Side-chain edits in a minibinder against Peptidase M15

The target was Peptidase M15 from Fretibacterium.

Target sequence: MGDLTEHFSRHELACRCGCGLFNARGRLLATLEAIRKAVGKSVHIESGCRCAEKNADIGGKPDSGHLTGEAADIWVEGLSNRDLGVVIKDLHRRKLLPYLRYCYLIRGRTTTRVHVGVDEKPRRGVFGF

Starting binder sequence: GRKRRFRVTVQGREYDVVIDRQTDYFLLAYFEDKNGNEIEFMEDGISDREALRRMIAFIRNPH

Predicted structure:
Amino acid sequence: MGDLTEHFSRHELACRCGCGLFNARGRLLATLEAIRKAVGKSVHIESGCRCAEKNADIGGKPDSGHLTGEAADIWVEGLSNRDLGVVIKDLHRRKLLPYLRYCYLIRGRTTTRVHVGVDEKPRRGVFGF
Amino acid sequence: GRKRRFRVTVQGREYDVVIDRQTDYFLLAYFEDKNGNEIEFMEDGISDREALRRMIAFIRNPH
Repeated sequence: MGDLTEHFSRHELACRCGCGLFNARGRLLATLEAIRKAVGKSVHIESGCRCAEKNADIGGKPDSGHLTGEAADIWVEGLSNRDLGVVIKDLHRRKLLPYLRYCYLIRGRTTTRVHVGVDEKPRRGVFGF
Repeated sequence: GRKRRFRVTVQGREYDVVIDRQTDYFLLAYFEDKNGNEIEFMEDGISDREALRRMIAFIRNPH
């Protein structure tokens, strides 16, 4: 049991720089919970909320969803990014992620993760699908 | 699968976008961003041209 939702705690989403910023939107948390329930095991948050300084430091865009609490980069132990992407795509197809707007795979030098982003209003299309 | 590579210029920077068609229905589209990360889309039911258009739009305004 998380201190924020059934499976997530505030510290998991807070800015990694240590500033304490936490502005995660309820629509993002609902999306993460649906993904967690579908995969049946821990969803790890590589990056959630980002303050402006952290976002600039890693080369993020000024209008990044991470700045507004609308995005998270996630991974699941034992599941490839493409497998996780397929799970998310299936949930979207089944209308179980109504606020999902972005979903794409990120392969970095040291980590791989799936970026999920949400919008304030329900969308039919998802960039990256 | 069939890979097609497109050199595009977005906001003064060149990118190589790869459209890697797996089937008539499914493709992978990817590029390397300015930070060295590979960004990959998993697209269904669209043409190579539409996939390229979507990737260019993303490069212009990523989220």

All structures and binding effects described here were computed, and it would take experiments to confirm them.

The first variant put arginine in place of Ile39, lysine in place of Glu40 and leucine in place of Asp44, all on the binder's fourth strand. Ile39 had rested on the target's Tyr104 and Ile106, Glu40 had formed a salt bridge with target Arg82, and Asp44 had paired with target Lys89 and Arg93. Predicted affinity decreased sharply. The binder docked differently, with its Arg39 and Lys40 making no lasting contact and its Leu44 against target Val87 and Asp90. Trading acids for positive charge probably suited this basic surface poorly, though no single edit could be blamed.

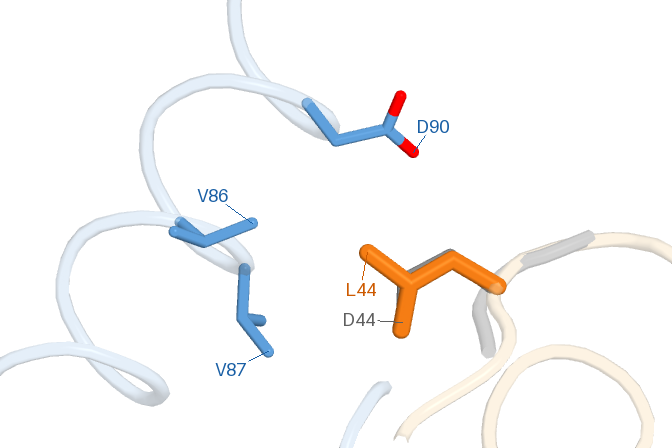
Leucine in place of binder Asp44 near target Val86, Val87 and Asp90, with the old binder laid onto the new pose (old side chain gray, new one orange, target residues blue). Each close-up shows one of several predicted models, with close polar atoms joined by dashes; some don't hold up in repeat predictions, and the text doesn't count them.

The starting design remained the parent sequence and next received histidine in place of Phe41, tyrosine in place of Met42 and histidine in place of Asn61. On the fourth strand, Phe41 had touched target Tyr104 and Gly128, and Met42 target Arg82 and Leu105. Asn61, in a loop, had only grazed target Asp63. This variant was predicted to bind far worse. It could not be placed reliably on the target, so disrupted packing along the strand was only a plausible guess.

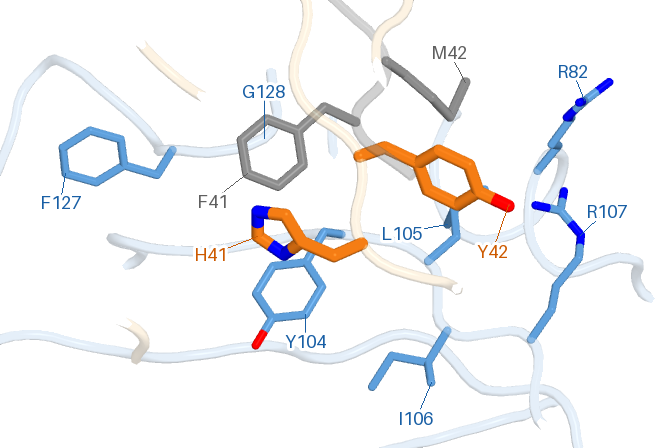
Tyrosine in place of binder Met42 and histidine in place of Phe41, laid onto the earlier pose near target Arg82, Tyr104, Leu105 and Gly128.

Arginine then went in place of His63, the binder's last residue, which had packed against target Tyr102 and hydrogen bonded to it. Predicted affinity was essentially unchanged, and the edit was not kept. The arginine still touched target Tyr102, and added a salt bridge to target Glu70 and a hydrogen bond to the backbone of target Asp63. Hydrogen bonds to target Tyr102 and Tyr104 disappeared, so gains and losses may have cancelled.

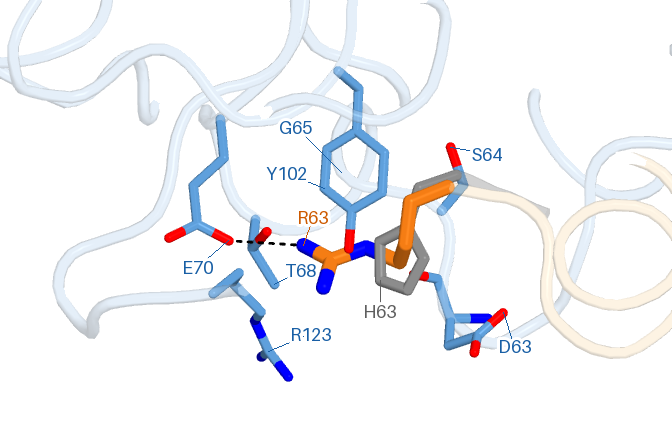
Arginine in place of binder His63, with target Asp63, Glu70 and Tyr102.

Another variant had methionine in place of Leu28, glutamine in place of Asn37 and leucine in place of Phe58. Leu28, on the binder's third strand, had brushed target Arg82, Asn37 on the fourth had met target Ile106, and Phe58 on the helix had leaned on target Tyr104. The result was a large decrease in predicted affinity. No dependable pose emerged, leaving no contacts to explain the loss.

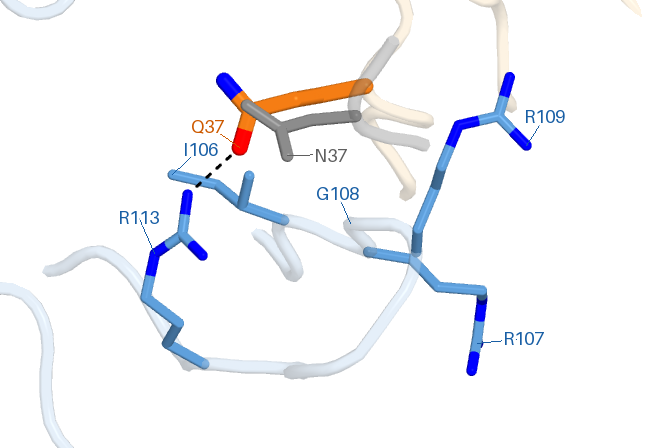
Glutamine in place of binder Asn37, with target Ile106, Arg107 and Arg113.

Serine in place of Leu28 was combined with leucine in place of Arg54 and tyrosine in place of Phe58. In the parent sequence, Leu28 lay at the edge of target Arg82, helix residue Arg54 hydrogen bonded to the backbone of target Phe129, and Phe58 contacted target Tyr104. The binder was predicted to bind much worse, and its position was again uncertain. Leucine could not have supplied the arginine's side-chain hydrogen bond, but the cost of that was inseparable from the other edits.

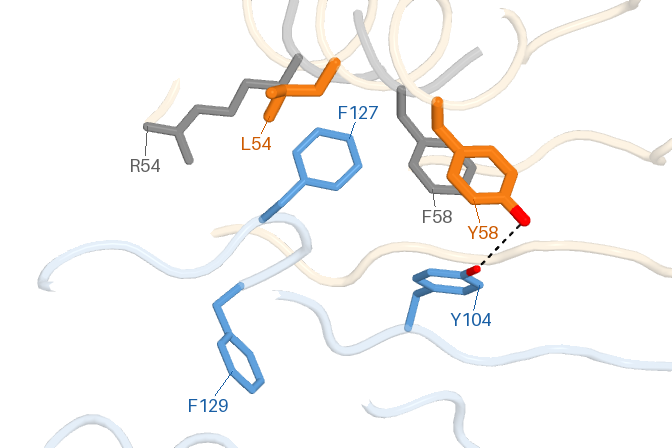
Tyrosine in place of binder Phe58 and leucine in place of Arg54, with target Tyr104, Phe127 and Phe129.

Histidine in place of Phe41 was then tried alone, changing the binder ring that had sat against target Tyr104 and Gly128. Predicted affinity decreased steeply, and no trustworthy pose was found. This edit was therefore enough by itself to cause a large loss. Histidine is aromatic but smaller and much more polar than phenylalanine, which suggested that the site needed a nonpolar side chain and that a ring alone would not do.

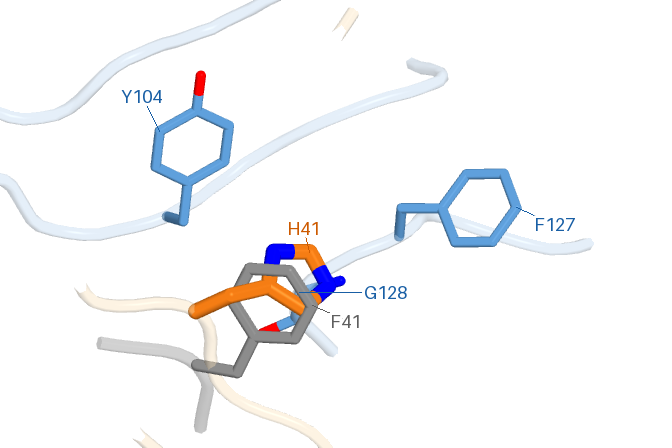
Histidine in place of binder Phe41, laid onto the earlier pose beside target Tyr104, Phe127 and Gly128.

Further along the binder's fourth strand, phenylalanine went in place of Glu43, which had lain against target Phe129. This variant was predicted to bind better and became the parent sequence. The new ring touched target Gly128 as well as Phe129, and binder Phe41 and Phe58 both gained contact with target Phe127, although binder His63 lost its backbone hydrogen bond to target Tyr104. The extra packing may have helped. So may the removal of an acid, since Phe129 ended the target chain, where a terminal carboxylate could repel glutamate.

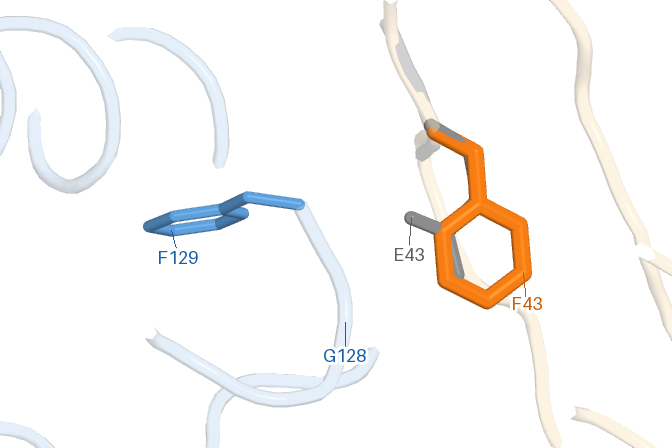
Phenylalanine in place of binder Glu43, with target Gly128 and Phe129.

On that background came serine in place of Asn35, proline in place of Phe41 and glutamine in place of Met42. Loop residue Asn35 had hydrogen bonded to the backbone of target Ile58, Phe41 had nestled among target Tyr104, Phe127 and Gly128, and Met42 had touched target Leu105. A large decrease in predicted affinity followed. Binder Ser35 lost the hydrogen bond and Pro41 reached only target Gly128, while Gln42 stayed well engaged with target Arg82, Gly85 and Leu105. Proline, which fits strands poorly and offers less nonpolar surface, was a reasonable suspect but was not tested alone.

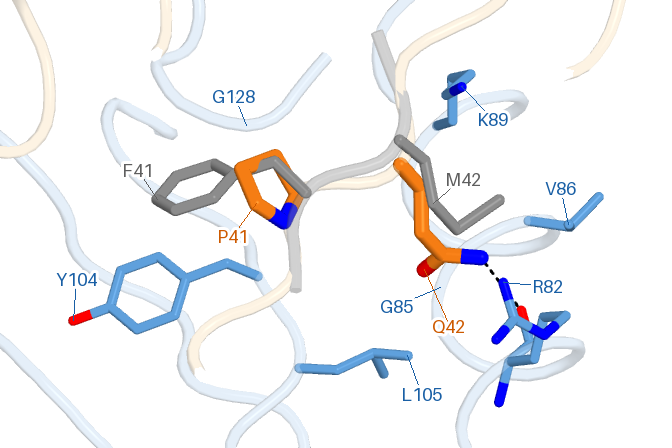
Glutamine in place of binder Met42 and proline in place of Phe41, with target Arg82, Tyr104, Leu105 and Gly128.

The next variant carried tyrosine in place of Phe26, phenylalanine in place of Met42 and aspartate in place of Asn61. Third-strand Phe26 had just reached target Lys89, and Asn61 had skimmed target Asp63. Besides touching target Leu105, Met42 had used its backbone to hydrogen bond with target Lys89 and Gly128. It was predicted to bind far worse than the parent sequence. Binder Phe42 contacted target Gly85, Lys89 and Leu105 but lacked those backbone bonds, and Tyr26 only grazed target Arg82. The bulky ring at 42 may have displaced the strand, and binder Asp61, now close to target Asp63, may have added repulsion.

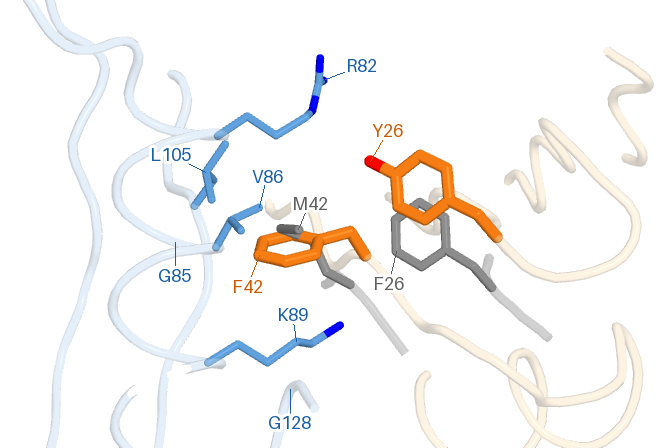
Phenylalanine in place of binder Met42 and tyrosine in place of Phe26, with target Arg82, Gly85, Lys89 and Leu105.

Arginine in place of Lys34, methionine in place of Phe41 and tyrosine in place of Phe58 were tried together. Lys34, in a binder loop, had sat near the like charge of target Lys61, and both phenylalanines had contacted target Tyr104 and Phe127. Predicted affinity stayed about level, and the parent sequence was retained. Binder Met41 reached the same partners as the old ring, Tyr58 kept its packing and added a hydrogen bond to target Tyr104, and Arg34 had no stable partner. A flexible nonpolar chain thus seemed acceptable at 41, unless the other edits masked a cost.

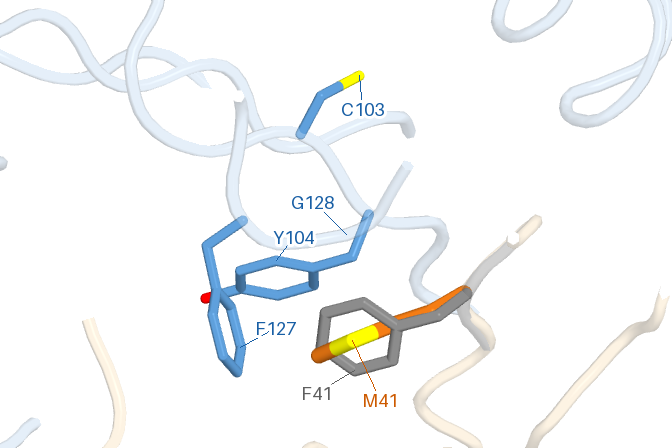
Methionine in place of binder Phe41, with target Tyr104, Phe127 and Gly128.

Then came leucine in place of both Phe41 and Phe43, with glutamate in place of Asp44. Between them the binder's rings had covered target Tyr104 and Phe127 through Phe129, while Asp44 had paired with target Lys89. Predicted affinity decreased. The leucines kept the same neighbours and binder Glu44 bridged to both Lys89 and Arg93 of the target, so the contacts did not explain the loss. Perhaps branched leucine fitted this surface less closely.

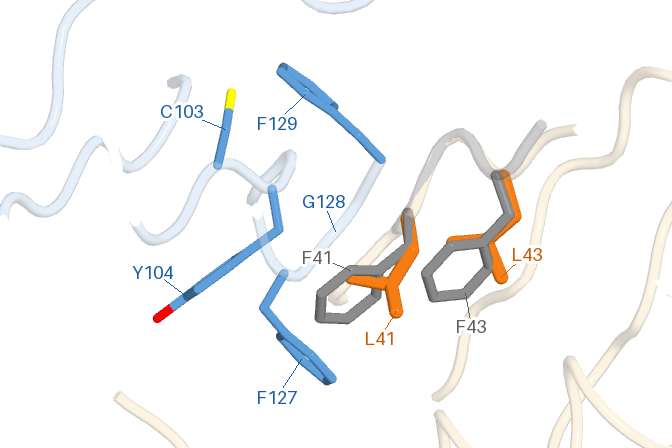
Leucine in place of binder Phe41 and Phe43, with target Tyr104, Phe127, Gly128 and Phe129.

Away from the fourth strand, the binder received phenylalanine in place of Leu28, glutamate in place of Lys34 and alanine in place of Met55. Leu28 had scarcely reached target Arg82, Lys34 had been close to target Lys61, and helix residue Met55 had made no consistent contact. The variant was predicted to bind better, and all three edits joined Phe43 in the parent sequence. Binder Phe28 lay against target Arg82, Glu34 formed a salt bridge with target Lys61, and Ala55 stayed out of the interface. Turning repulsion into attraction and giving the arginine an aromatic face were both plausible gains, though neither was isolated.

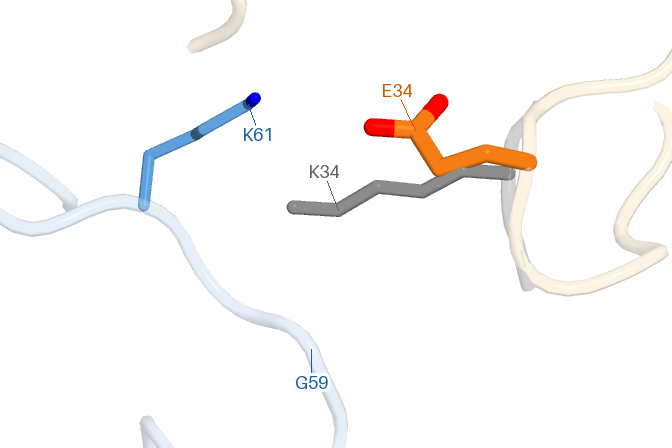
Glutamate in place of binder Lys34, with target Gly59 and Lys61.

The following variant had tyrosine in place of Phe28, proline in place of Arg54 and valine in place of Phe58. Phe28 had rested on target Arg82, both helix residues had touched target Phe127, and Phe58 had also met target Tyr104. Predicted affinity decreased greatly. Binder Tyr28 and Pro54 kept their partners, but Val58 no longer reached target Tyr104, and a new salt bridge from binder Asp20 to target Arg82 did not compensate. The shorter side chain at 58, or proline straining the helix, could have been responsible.

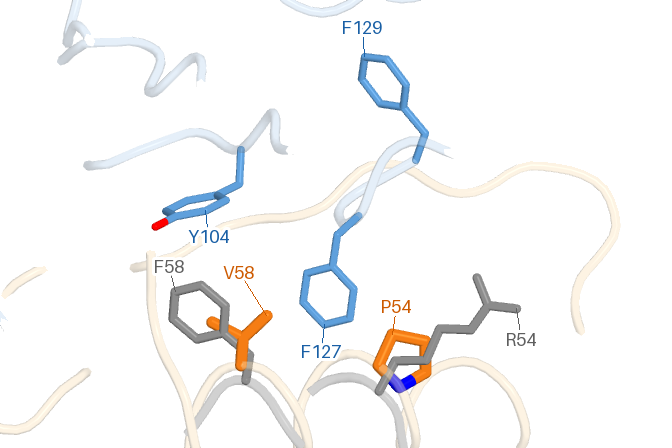
Valine in place of binder Phe58 and proline in place of Arg54, with target Tyr104, Phe127 and Phe129.

Tyrosine in place of Phe28, the binder ring beside target Arg82, was also tested by itself. Predicted binding hardly moved, and the edit was not adopted. Tyrosine packed against the same arginine, so its hydroxyl appeared to matter little. That pointed to the helix edits as the source of the preceding loss.

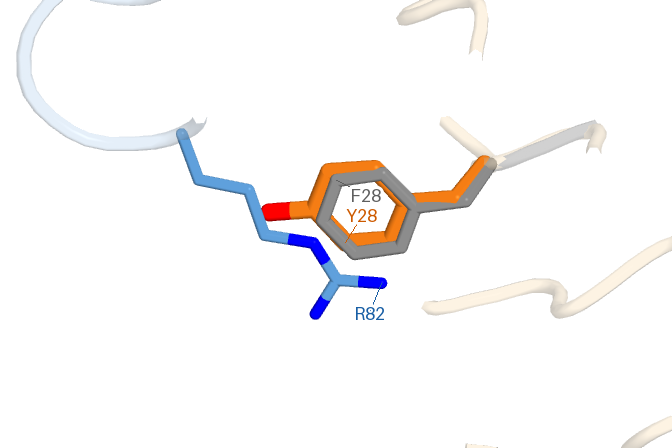
Tyrosine in place of binder Phe28, with target Arg82.

Asparagine went in place of Phe43, whose ring had covered target Gly128 and Phe129. This variant was predicted to bind about as well as the parent sequence, which kept phenylalanine. Binder Asn43 touched target Phe129 and hydrogen bonded to its backbone, while binder Asn35 gained a bond to the backbone of target Gly59. An aromatic ring was evidently optional here. The earlier gain may have come from removing glutamate's charge, or hydrogen bonding may now have replaced the lost packing.

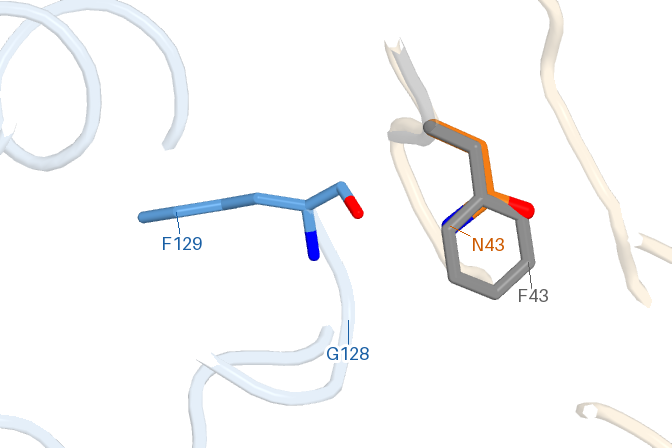
Asparagine in place of binder Phe43, with target Gly128 and Phe129.

Aspartate was put in place of Met42, the binder side chain lying on target Gly85 and Leu105. The variant was predicted to bind worse. Asp42 preserved the backbone hydrogen bonds and formed a salt bridge with target Lys89, but gave up both of methionine's packing partners. The ion pair probably could not repay the lost nonpolar contact and the cost of stripping water from a carboxylate.

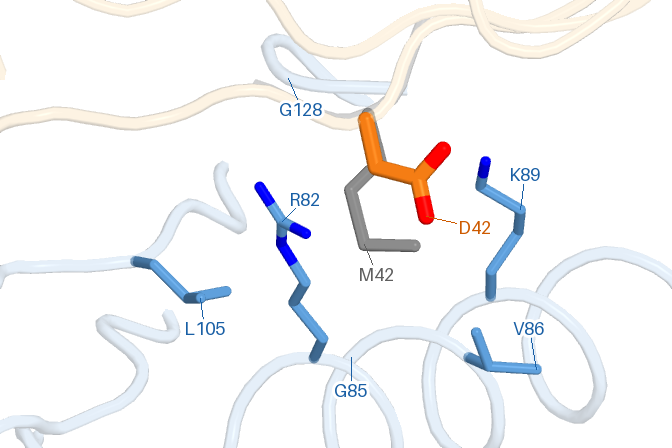
Aspartate in place of binder Met42, with target Gly85, Lys89, Leu105 and Gly128.

The best design overall had phenylalanine in place of Leu28, glutamate in place of Lys34, phenylalanine in place of Glu43 and alanine in place of Met55. It was predicted to bind far better than the starting design, with a confidently modelled interface.

Final binder sequence: GRKRRFRVTVQGREYDVVIDRQTDYFLFAYFEDENGNEIEFMFDGISDREALRRAIAFIRNPH

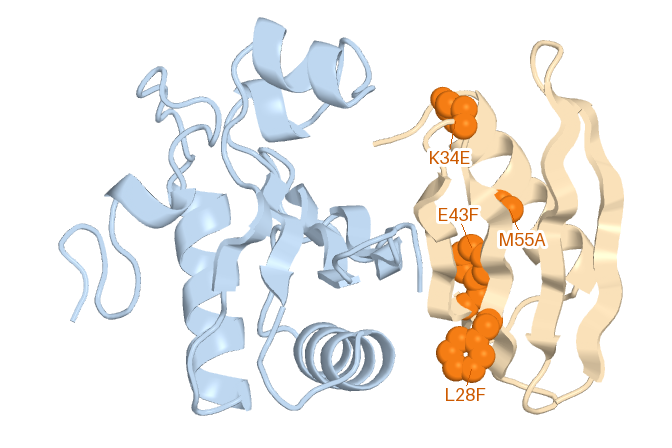
The whole final complex, with the target pale blue, the binder pale orange and the side chains that differ from the start as orange spheres.

The predictions favored a binder anchored by its fourth strand, with the backbones of Glu38, Glu40 and Met42 bonded to those of target Arg107, Leu105 and Gly128. Binder Ile39, Phe41 and Phe58 clustered around target Tyr104. Position 41 did best with a large nonpolar side chain, 42 with methionine and 58 with an aromatic ring, while 43 accepted either phenylalanine or asparagine, both uncharged. Around that core, the favored design set acids at binder 34, 40 and 44 against target Lys61, Arg82 and the Lys89 and Arg93 pair, with an aromatic ring at 28, although support for these came mostly from combined edits. The predictions argued most directly against histidine at 41, aspartate at 42 and glutamate at 43. Less directly, they disfavored positive charge at 39 and 40, proline in the strand or helix, bulky rings at 42 and smaller aliphatic residues at 58.